# Designing a nanobody against a bacterial DUF4062 protein

The target was a bacterial protein containing a DUF4062 domain. The site lay across a helix bearing Asp, Ile and Ser side chains, a neighboring strand and the end of the chain. All structures and binding outcomes here came from computed predictions, not measurements.

Target sequence: MSIKKKYQVFISSTYSDLIDERAAATQCLLDNNCIPVGMEQFPASDMSQMDYIKRMLDDCDYYILILGGRYGSLDRDGVGFTEKEYDYAISKGIPVMSFVFDKPENLPAKNCESTDEMRGKFTEFRKKFAQINW

Starting nanobody: QVQLQESGGGLEQPGGSLRLSCATSGVTLSRYLTGWYRQAPGKQRELVATFSTSGYTDYADFVEGRFTISRDNAKNTVYLQMNGLRPEDTAVYYCHAVRPGRPGEINKRYWGQGTQVTVSS

The two are predicted to dock like this:
């Protein structure tokens, strides 16, 4: 028996284009005795997506972002949910790791945004990680 | 190196106003989530306001619409406009900035030295 706390880790990414990546991250966390948390556990309810995310992140120890070729669904203010999740996790003091695809232009078209508007939003969000002269 | 320097604190009467400034160096503010925290004597440091990398702002419930965070990228400065000050707002106010880590690395957090705000009755 053990009373040792397991770390909860939120996995944030767009979903349909990164199913394999999310599954691999989930398995890696399980293999390292962590509790993966993500949108896969979002209950069917009247709870807003942001309310669910905030509740889950308030209990998480770490946050992982996986950024492929898509920006994802927008909230009413035109900002993507993935970006809002990221900003919230940082504001709560949660350690955040980011995994950003090196060359998203090499991804299949089905895994990228299809409109100029959404490609622009993706490019601007991705720049926050790629422009850094660390 | 990233450096944050707060200014604008001081003594004020209830109902008064102060504008806190956080001058930053070594940063491109559009990449940083920035914010203000405060710590009263004997209490834990608590979030006051944030200005996200996307320009989204958020406030603690106790702010009740009295404070406004803003960012001037050209001056590399973050502001906290504090109106309707109350004695319970007395605290040291800290500027805070966070940048993403490199892929696979933990984000980096930076703090200023703090500026005292005192609201007397």
């Amino acid at each position: 028996m053990s009373i040792k706390k397991k770390y909860q880790v939120f996995i944030s990414s767009t979903y349909s284009d990164l199913i394999d990546e999310r599954a691999a991250a989930t398995q890696c966390l399980l293999d390292n005795n962590c509790i993966p948390v993500g949108m896969e556990q979002f209950p069917a309810s009247d709870m807003s997506q942001m309310d669910y995310i905030k509740r889950m992140l308030d209990d998480c120890d770490y946050y992982i972002l996986i950024l492929g070729g898509r920006y994802g669904s927008l909230d009413r203010d035109g900002v993507g949910f993935t970006e809002k999740e990221y900003d919230y996790a940082i504001s709560k003091g949660i350690p955040v790791m980011s995994f950003v695809f090196d060359k998203p232009e090499n991804l299949p078209a089905k895994n990228c945004e299809s409109t100029d508007e959404m490609r622009g939003k993706f490019t601007e969000f991705r720049k926050k990680f790629a422009q850094i002269n660390w | 190196q990233v450096q944050l320097q707060e200014s604008g604190g001081g003594l004020e009467q209830p109902g008064g106003s102060l504008r806190l400034s956080c001058a930053t160096s070594g940063v491109t503010l559009s990449r940083y989530l920035t914010g203000w925290y405060r710590q009263a004597p004997g209490k834990q440091r608590e979030l006051v306001a944030t200005f996200s990398t996307s320009g989204y702002t958020d406030y603690a419930d106790f702010v009740e619409g009295r404070f406004t965070i803003s960012r001037d990228n050209a001056k590399n400065t973050v502001y906290l406009q504090m109106n309707g000050l109350r004695p319970e707002d007395t605290a040291v106010y800290y500027c805070h900035a966070v940048r993403p880590g490199r892929p696979g690395e933990i984000n980096k957090r930076y703090w200023g030295q703090g500026t005292q705000v005192t609201v007397s009755s």

Numbering runs sequentially along each chain, not by an antibody scheme. Initially, the binder's CDR1 and CDR2 met the helix around target Asp87, while CDR3 reached from target Ile90 to Trp134. Every substitution was in the binder, and each variant was compared with its parent, the best design up to then.

## Arg31→Leu + Thr53→Glu + Asn107→Met

Given these substitutions, the binder was predicted to bind worse. Arg31 in CDR1 had rested against target Gln131, Thr53 in CDR2 had hydrogen-bonded to target Asp87 and Lys128, and Asn107 in CDR3 to the backbone of target Val96. Glutamate might have repelled Asp87, but no reliable pose emerged to test this.

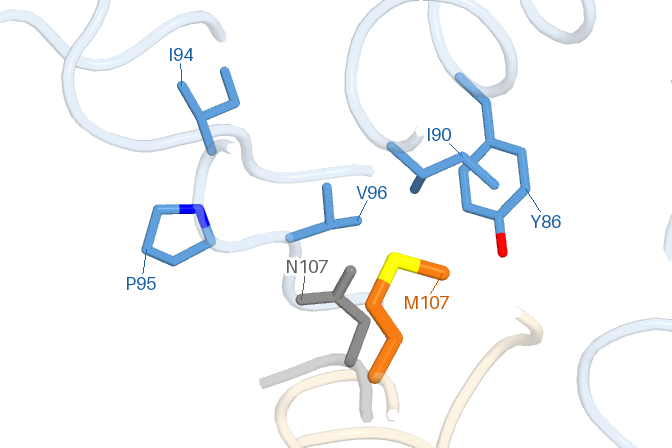
Asn107→Met near target Ile90 and Val96, with the old side chain gray, the new one orange and target residues blue. Each close-up shows one of several predicted models, with close polar atoms joined by dashes; the text follows the consensus of the predictions, so the two can differ.

## Glu105→Tyr + Ile106→Val + Arg109→Phe

The computed verdict on this CDR3 trio was a loss. Glu105 had only grazed the target strand, while Ile106 had packed against target Pro95 and Met97. Arg109 had hydrogen-bonded to the backbone of target Ile90 and Ile94, which a phenylalanine side chain cannot do. The variant's placement was uncertain, and no single cause could be assigned.

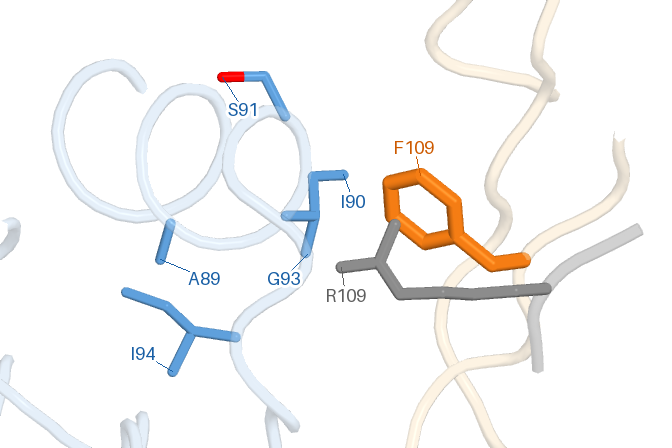
Arg109→Phe beside target Ile90, Gly93 and Ile94.

## Ser30→Gly + Arg99→Ile + Arg102→Tyr

With these substitutions, predicted binding stayed about the same. Position 30 in CDR1 lost its faint touch on target Lys128. Both CDR3 arginines had lain against target Trp134; in a shifted pose, Ile99 met target Ile132 and Tyr102 met target Gln131. Gained and lost packing may have balanced, and the parent was retained.

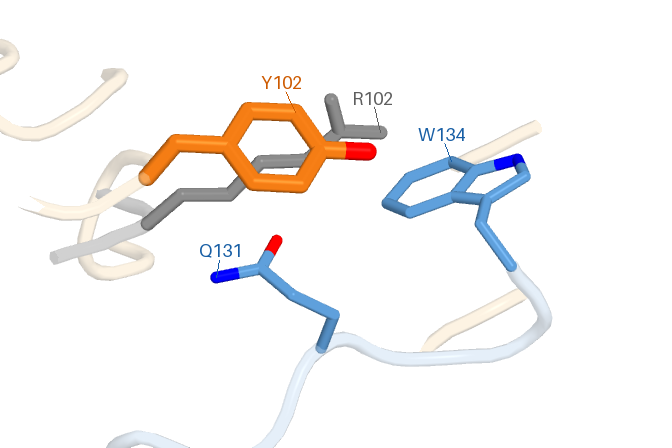
Arg102→Tyr with target Gln131 and Trp134.

## Glu105→Tyr

This substitution left the modelled stability of the complex roughly unchanged. Glu105 had only skimmed target Val96, Met97 and Ser98, so perhaps there was little to lose. However, the variant had no dependable pose, which made the tie doubtful, and it was not adopted.

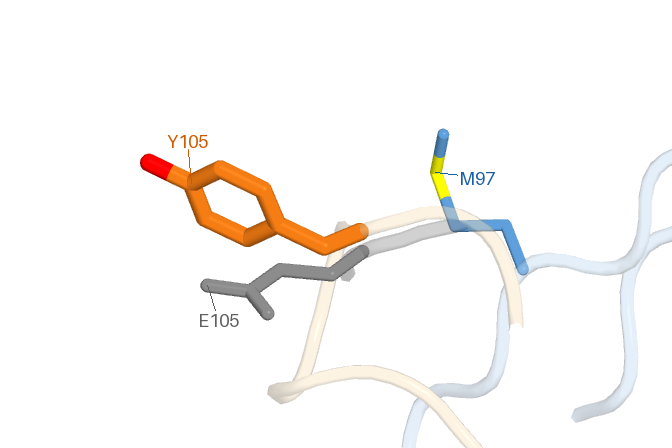
Glu105→Tyr beside target Met97.

## Leu29→Phe + Pro100→Ala + Arg109→Lys

Against the parent, this variant was expected to bind more weakly. Leu29 in CDR1 had made no consistent contact, but Pro100 in CDR3 had packed against target Tyr86, Phe129 and Ile132. Alanine offers less nonpolar surface, and lysine keeps arginine's charge without its forked hydrogen-bonding group. Either could have mattered, though the pose was unresolved.

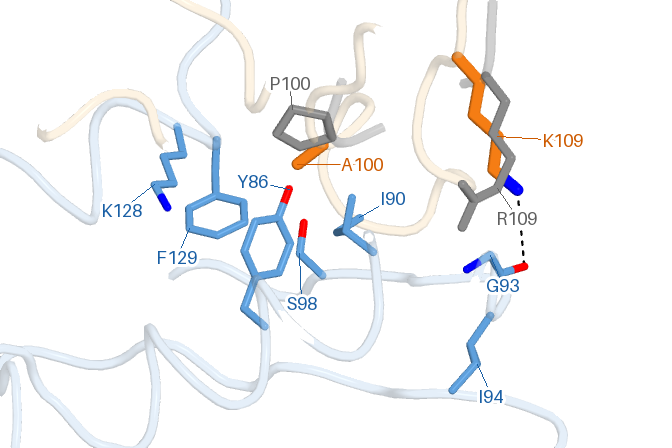
Pro100→Ala and Arg109→Lys with target Tyr86, Ile90 and Phe129.

## Arg99→Asn + Glu105→Ser + Arg109→Gln

A binder carrying these changes was predicted to hold the target less well. Shorter, neutral side chains replaced Arg99, which had lain against target Trp134, the peripheral Glu105, and Arg109, which had reached the target backbone. Lost reach was plausible, but no trustworthy pose confirmed it.

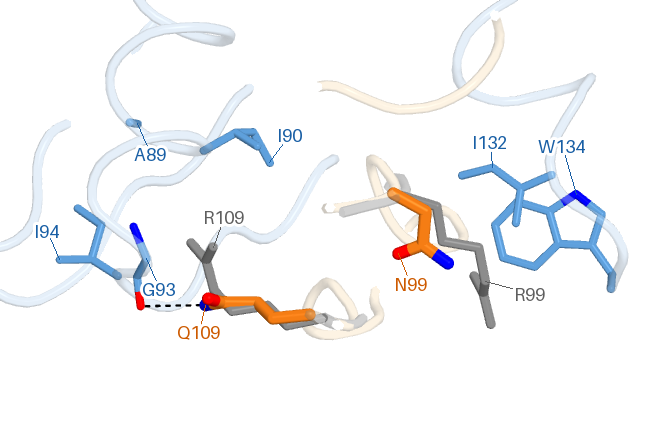
Arg109→Gln and Arg99→Asn with target Ile90, Ile94 and Trp134.

## Arg102→Tyr

Assessed alone, this substitution was a predicted loss. Arg102 had packed against target Trp134, and the variant could not be placed reliably. The same substitution had belonged to a neutral trio, so its effect apparently depended on the accompanying changes.

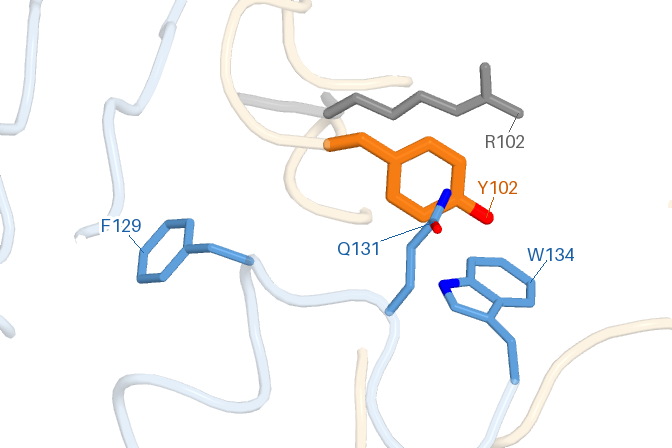
Arg102→Tyr with target Phe129, Gln131 and Trp134.

## Ser54→Tyr + Ile106→Ala + Arg109→Lys

When these were applied, the modelled interaction weakened. Ser54 in CDR2 had sat against target Glu83 and hydrogen-bonded to target Asp87, where tyrosine may have been too bulky. The side chains that had met target Met97 and the Ile90 backbone changed too, and no clear pose separated the effects.

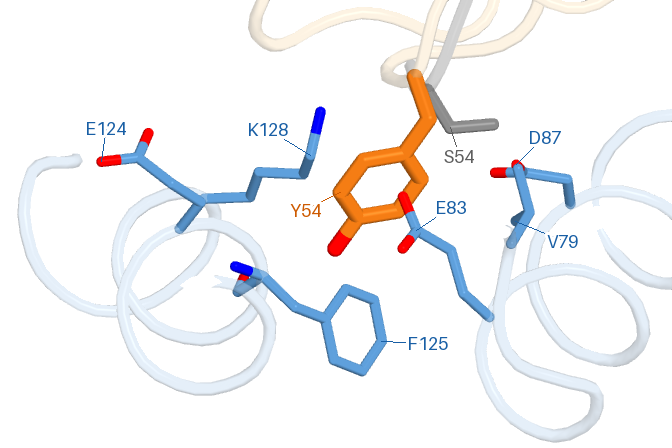
Ser54→Tyr near target Glu83 and Asp87, with the variant laid onto the parent's pose.

## Leu33→Phe + Pro100→Met + Arg109→Phe

The predicted outcome was a less stable complex. Leu33 in CDR1 had fitted against target Asp87, Ile90 and Ser91, and Pro100 against target Tyr86 and Phe129. Larger nonpolar groups may have fitted poorly, and Arg109's hydrogen-bonding side chain was gone. The binding geometry remained uncertain.

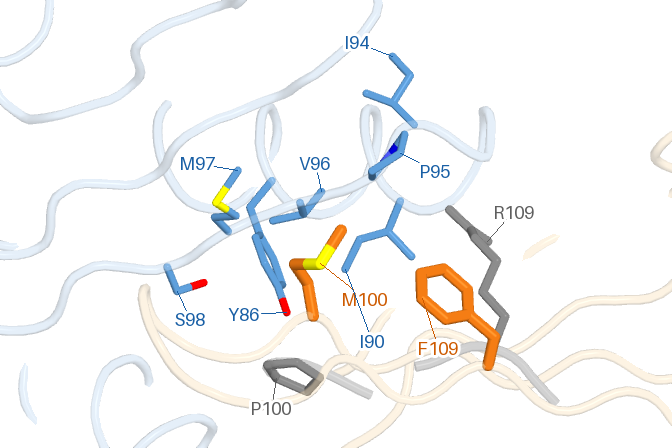
Pro100→Met and Arg109→Phe near target Tyr86 and Ile90, with the variant laid onto the parent's pose.

## Ile106→Pro

Compared with the parent, this variant was predicted to bind more tightly. Ile106 had packed against target Pro95 and Met97, whereas proline made no lasting contact. Binder Asp58 gained a salt bridge to target Lys54, while binder Ser52 and Thr53 lost contacts with target Asp87, and binder Gly104 its backbone bond to target Ser98.

These contacts did not readily explain the gain. Proline restricts the backbone and may have favored a different CDR3 shape. The variant became the parent.

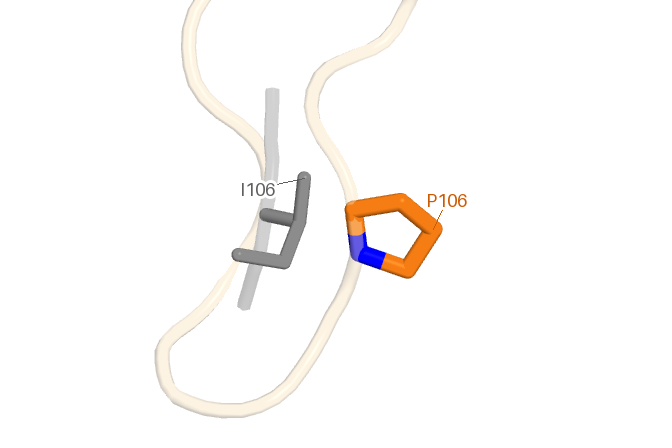
Ile106→Pro, with the old binder laid onto the new pose and no target residue near enough to draw.

## Arg102→Lys + Pro103→Thr + Asn107→Met

Given these CDR3 substitutions, the binder was expected to bind far better. In the new parent, Arg102 had merely brushed target Gln131, and Asn107 target Ile90. Now Lys102 packed against target Trp134, Thr103 lightly touched it where proline had made no regular contact, and Met107 settled against target Tyr86, Ile90 and Val96.

Flexible, nonpolar methionine plausibly suited that hydrophobic patch. Yet it had also appeared in a losing trio on the starting design, so it could not take the credit alone. All three were carried forward.

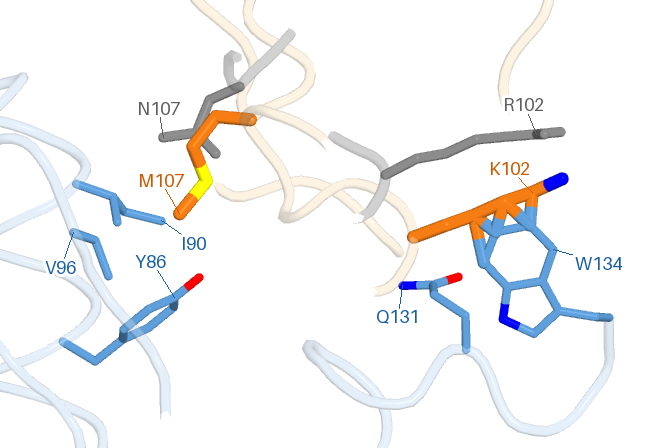
Asn107→Met and Arg102→Lys with target Tyr86, Ile90, Val96 and Trp134.

## Arg99→Gly + Pro100→Tyr + Lys102→Arg

The computed verdict here was a large gain, with a shift in pose. Pro100 had contacted target Lys128 and Phe129. Tyr100 also reached target Tyr86, Ile90 and Phe125 and hydrogen-bonded to target Asp87, suggesting a good match for a nonpolar pocket with a polar rim.

Binder position 102 left target Trp134, and its restored arginine packed on target Val100 and formed a salt bridge with target Asp102, despite the nearby positive charge of target Arg126. Gly99 gave up a marginal contact with target Gln131 but may have freed the loop, as binder Gly101 gained backbone hydrogen bonds to target Tyr86 and Ser98. Binder Ser54 also bonded to target Lys128. The trio was kept.

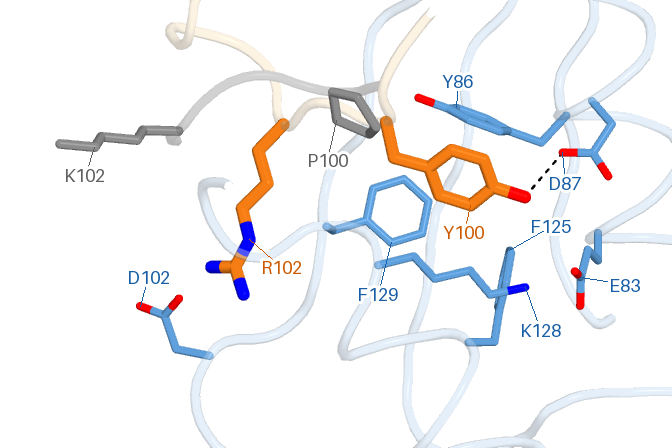
Pro100→Tyr and Lys102→Arg with target Tyr86, Asp87, Asp102, Phe125 and Phe129.

## Thr50→Ile + Thr53→Trp + Tyr100→Asp

With these applied, predicted binding weakened sharply. In CDR2, Thr50 had scarcely met target Ser91, while Thr53 had hydrogen-bonded to target Lys128. Aspartate at 100 removed the ring and probably brought negative charge near target Asp87, although no credible pose remained to show it.

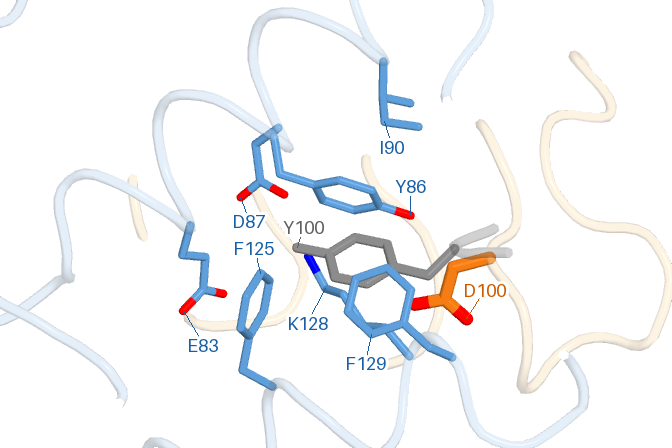
Tyr100→Asp among target Tyr86, Asp87, Ile90 and Phe129.

## Thr50→Gln + Thr103→Trp + Arg109→Leu

These substitutions strongly destabilized the modelled complex, leaving its geometry uncertain. Thr50 had been peripheral, but Thr103 had by now hydrogen-bonded to the backbone of target Ser98 and packed against target Phe99. Tryptophan may have crowded that strand, and leucine could not reproduce Arg109's bond to the target Ile90 backbone.

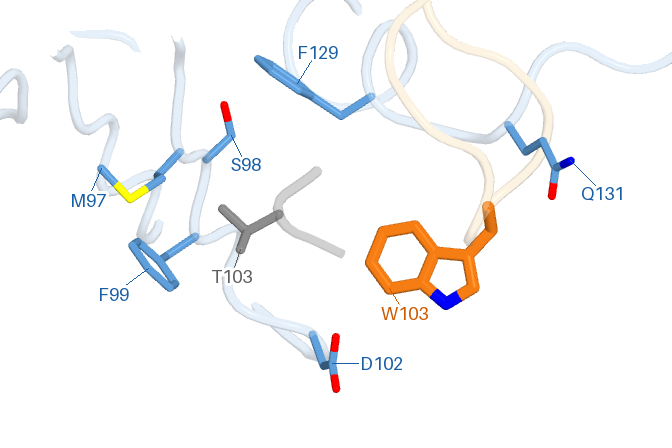
Thr103→Trp near target Ser98 and Phe99, with the variant laid onto the parent's pose.

## Tyr100→Thr

Relative to the parent, this variant was predicted to bind more weakly. Threonine made a hydrogen bond to the backbone of target Lys128 but lost tyrosine's packing and its bond to target Asp87. The pose shifted, and the hydrogen bonds gained by binder Ser54 and Gly101 disappeared. This single substitution suggested that Tyr100 both filled the pocket and positioned the binder.

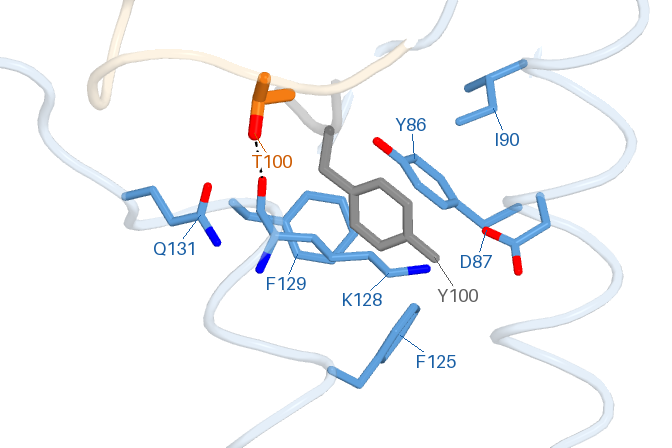
Tyr100→Thr among target Tyr86, Asp87, Lys128 and Phe129.

## What the target wants from a binder

The best design carried Arg99→Gly + Pro100→Tyr + Pro103→Thr + Ile106→Pro + Asn107→Met. It was predicted to bind far better than the start, with a confidently modelled interface.

Final nanobody: QVQLQESGGGLEQPGGSLRLSCATSGVTLSRYLTGWYRQAPGKQRELVATFSTSGYTDYADFVEGRFTISRDNAKNTVYLQMNGLRPEDTAVYYCHAVGYGRTGEPMKRYWGQGTQVTVSS

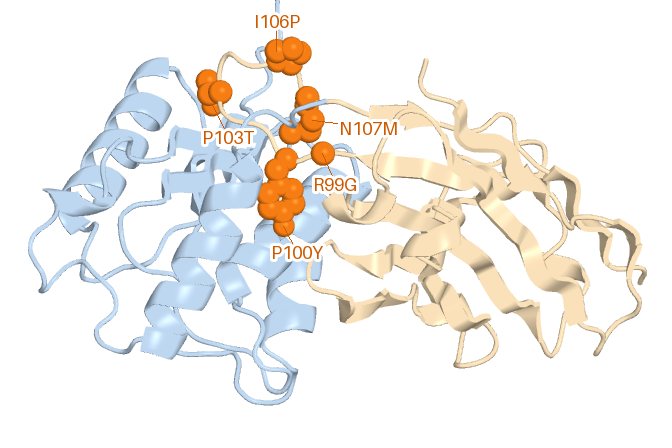
The final complex, with the target pale blue, the binder pale orange and side chains differing from the start as orange spheres.

The predictions favored an aromatic ring with a hydrogen-bond donor at binder position 100, lying among target Tyr86, Ile90, Phe125 and Phe129 and reaching Asp87. They also favored proline at 106, apparently for loop shape. Other features were supported only in combination: glycine at 99, arginine at 102 facing target Asp102, a small polar residue at 103 along the target strand, and nonpolar Met107 against target Ile90 and Val96.

Binder Leu33, Tyr37 and Tyr56 lay along the target's Asp87 helix, small polar Thr53 and Ser54 bonded to target Lys128, and binder Asp58 paired with target Lys54. The predictions argued against a small or acidic residue at 100 and, less directly, against bulk at 33, 53, 54 or 103. Every variant replacing Arg109 also fared worse, though that change was never tested alone.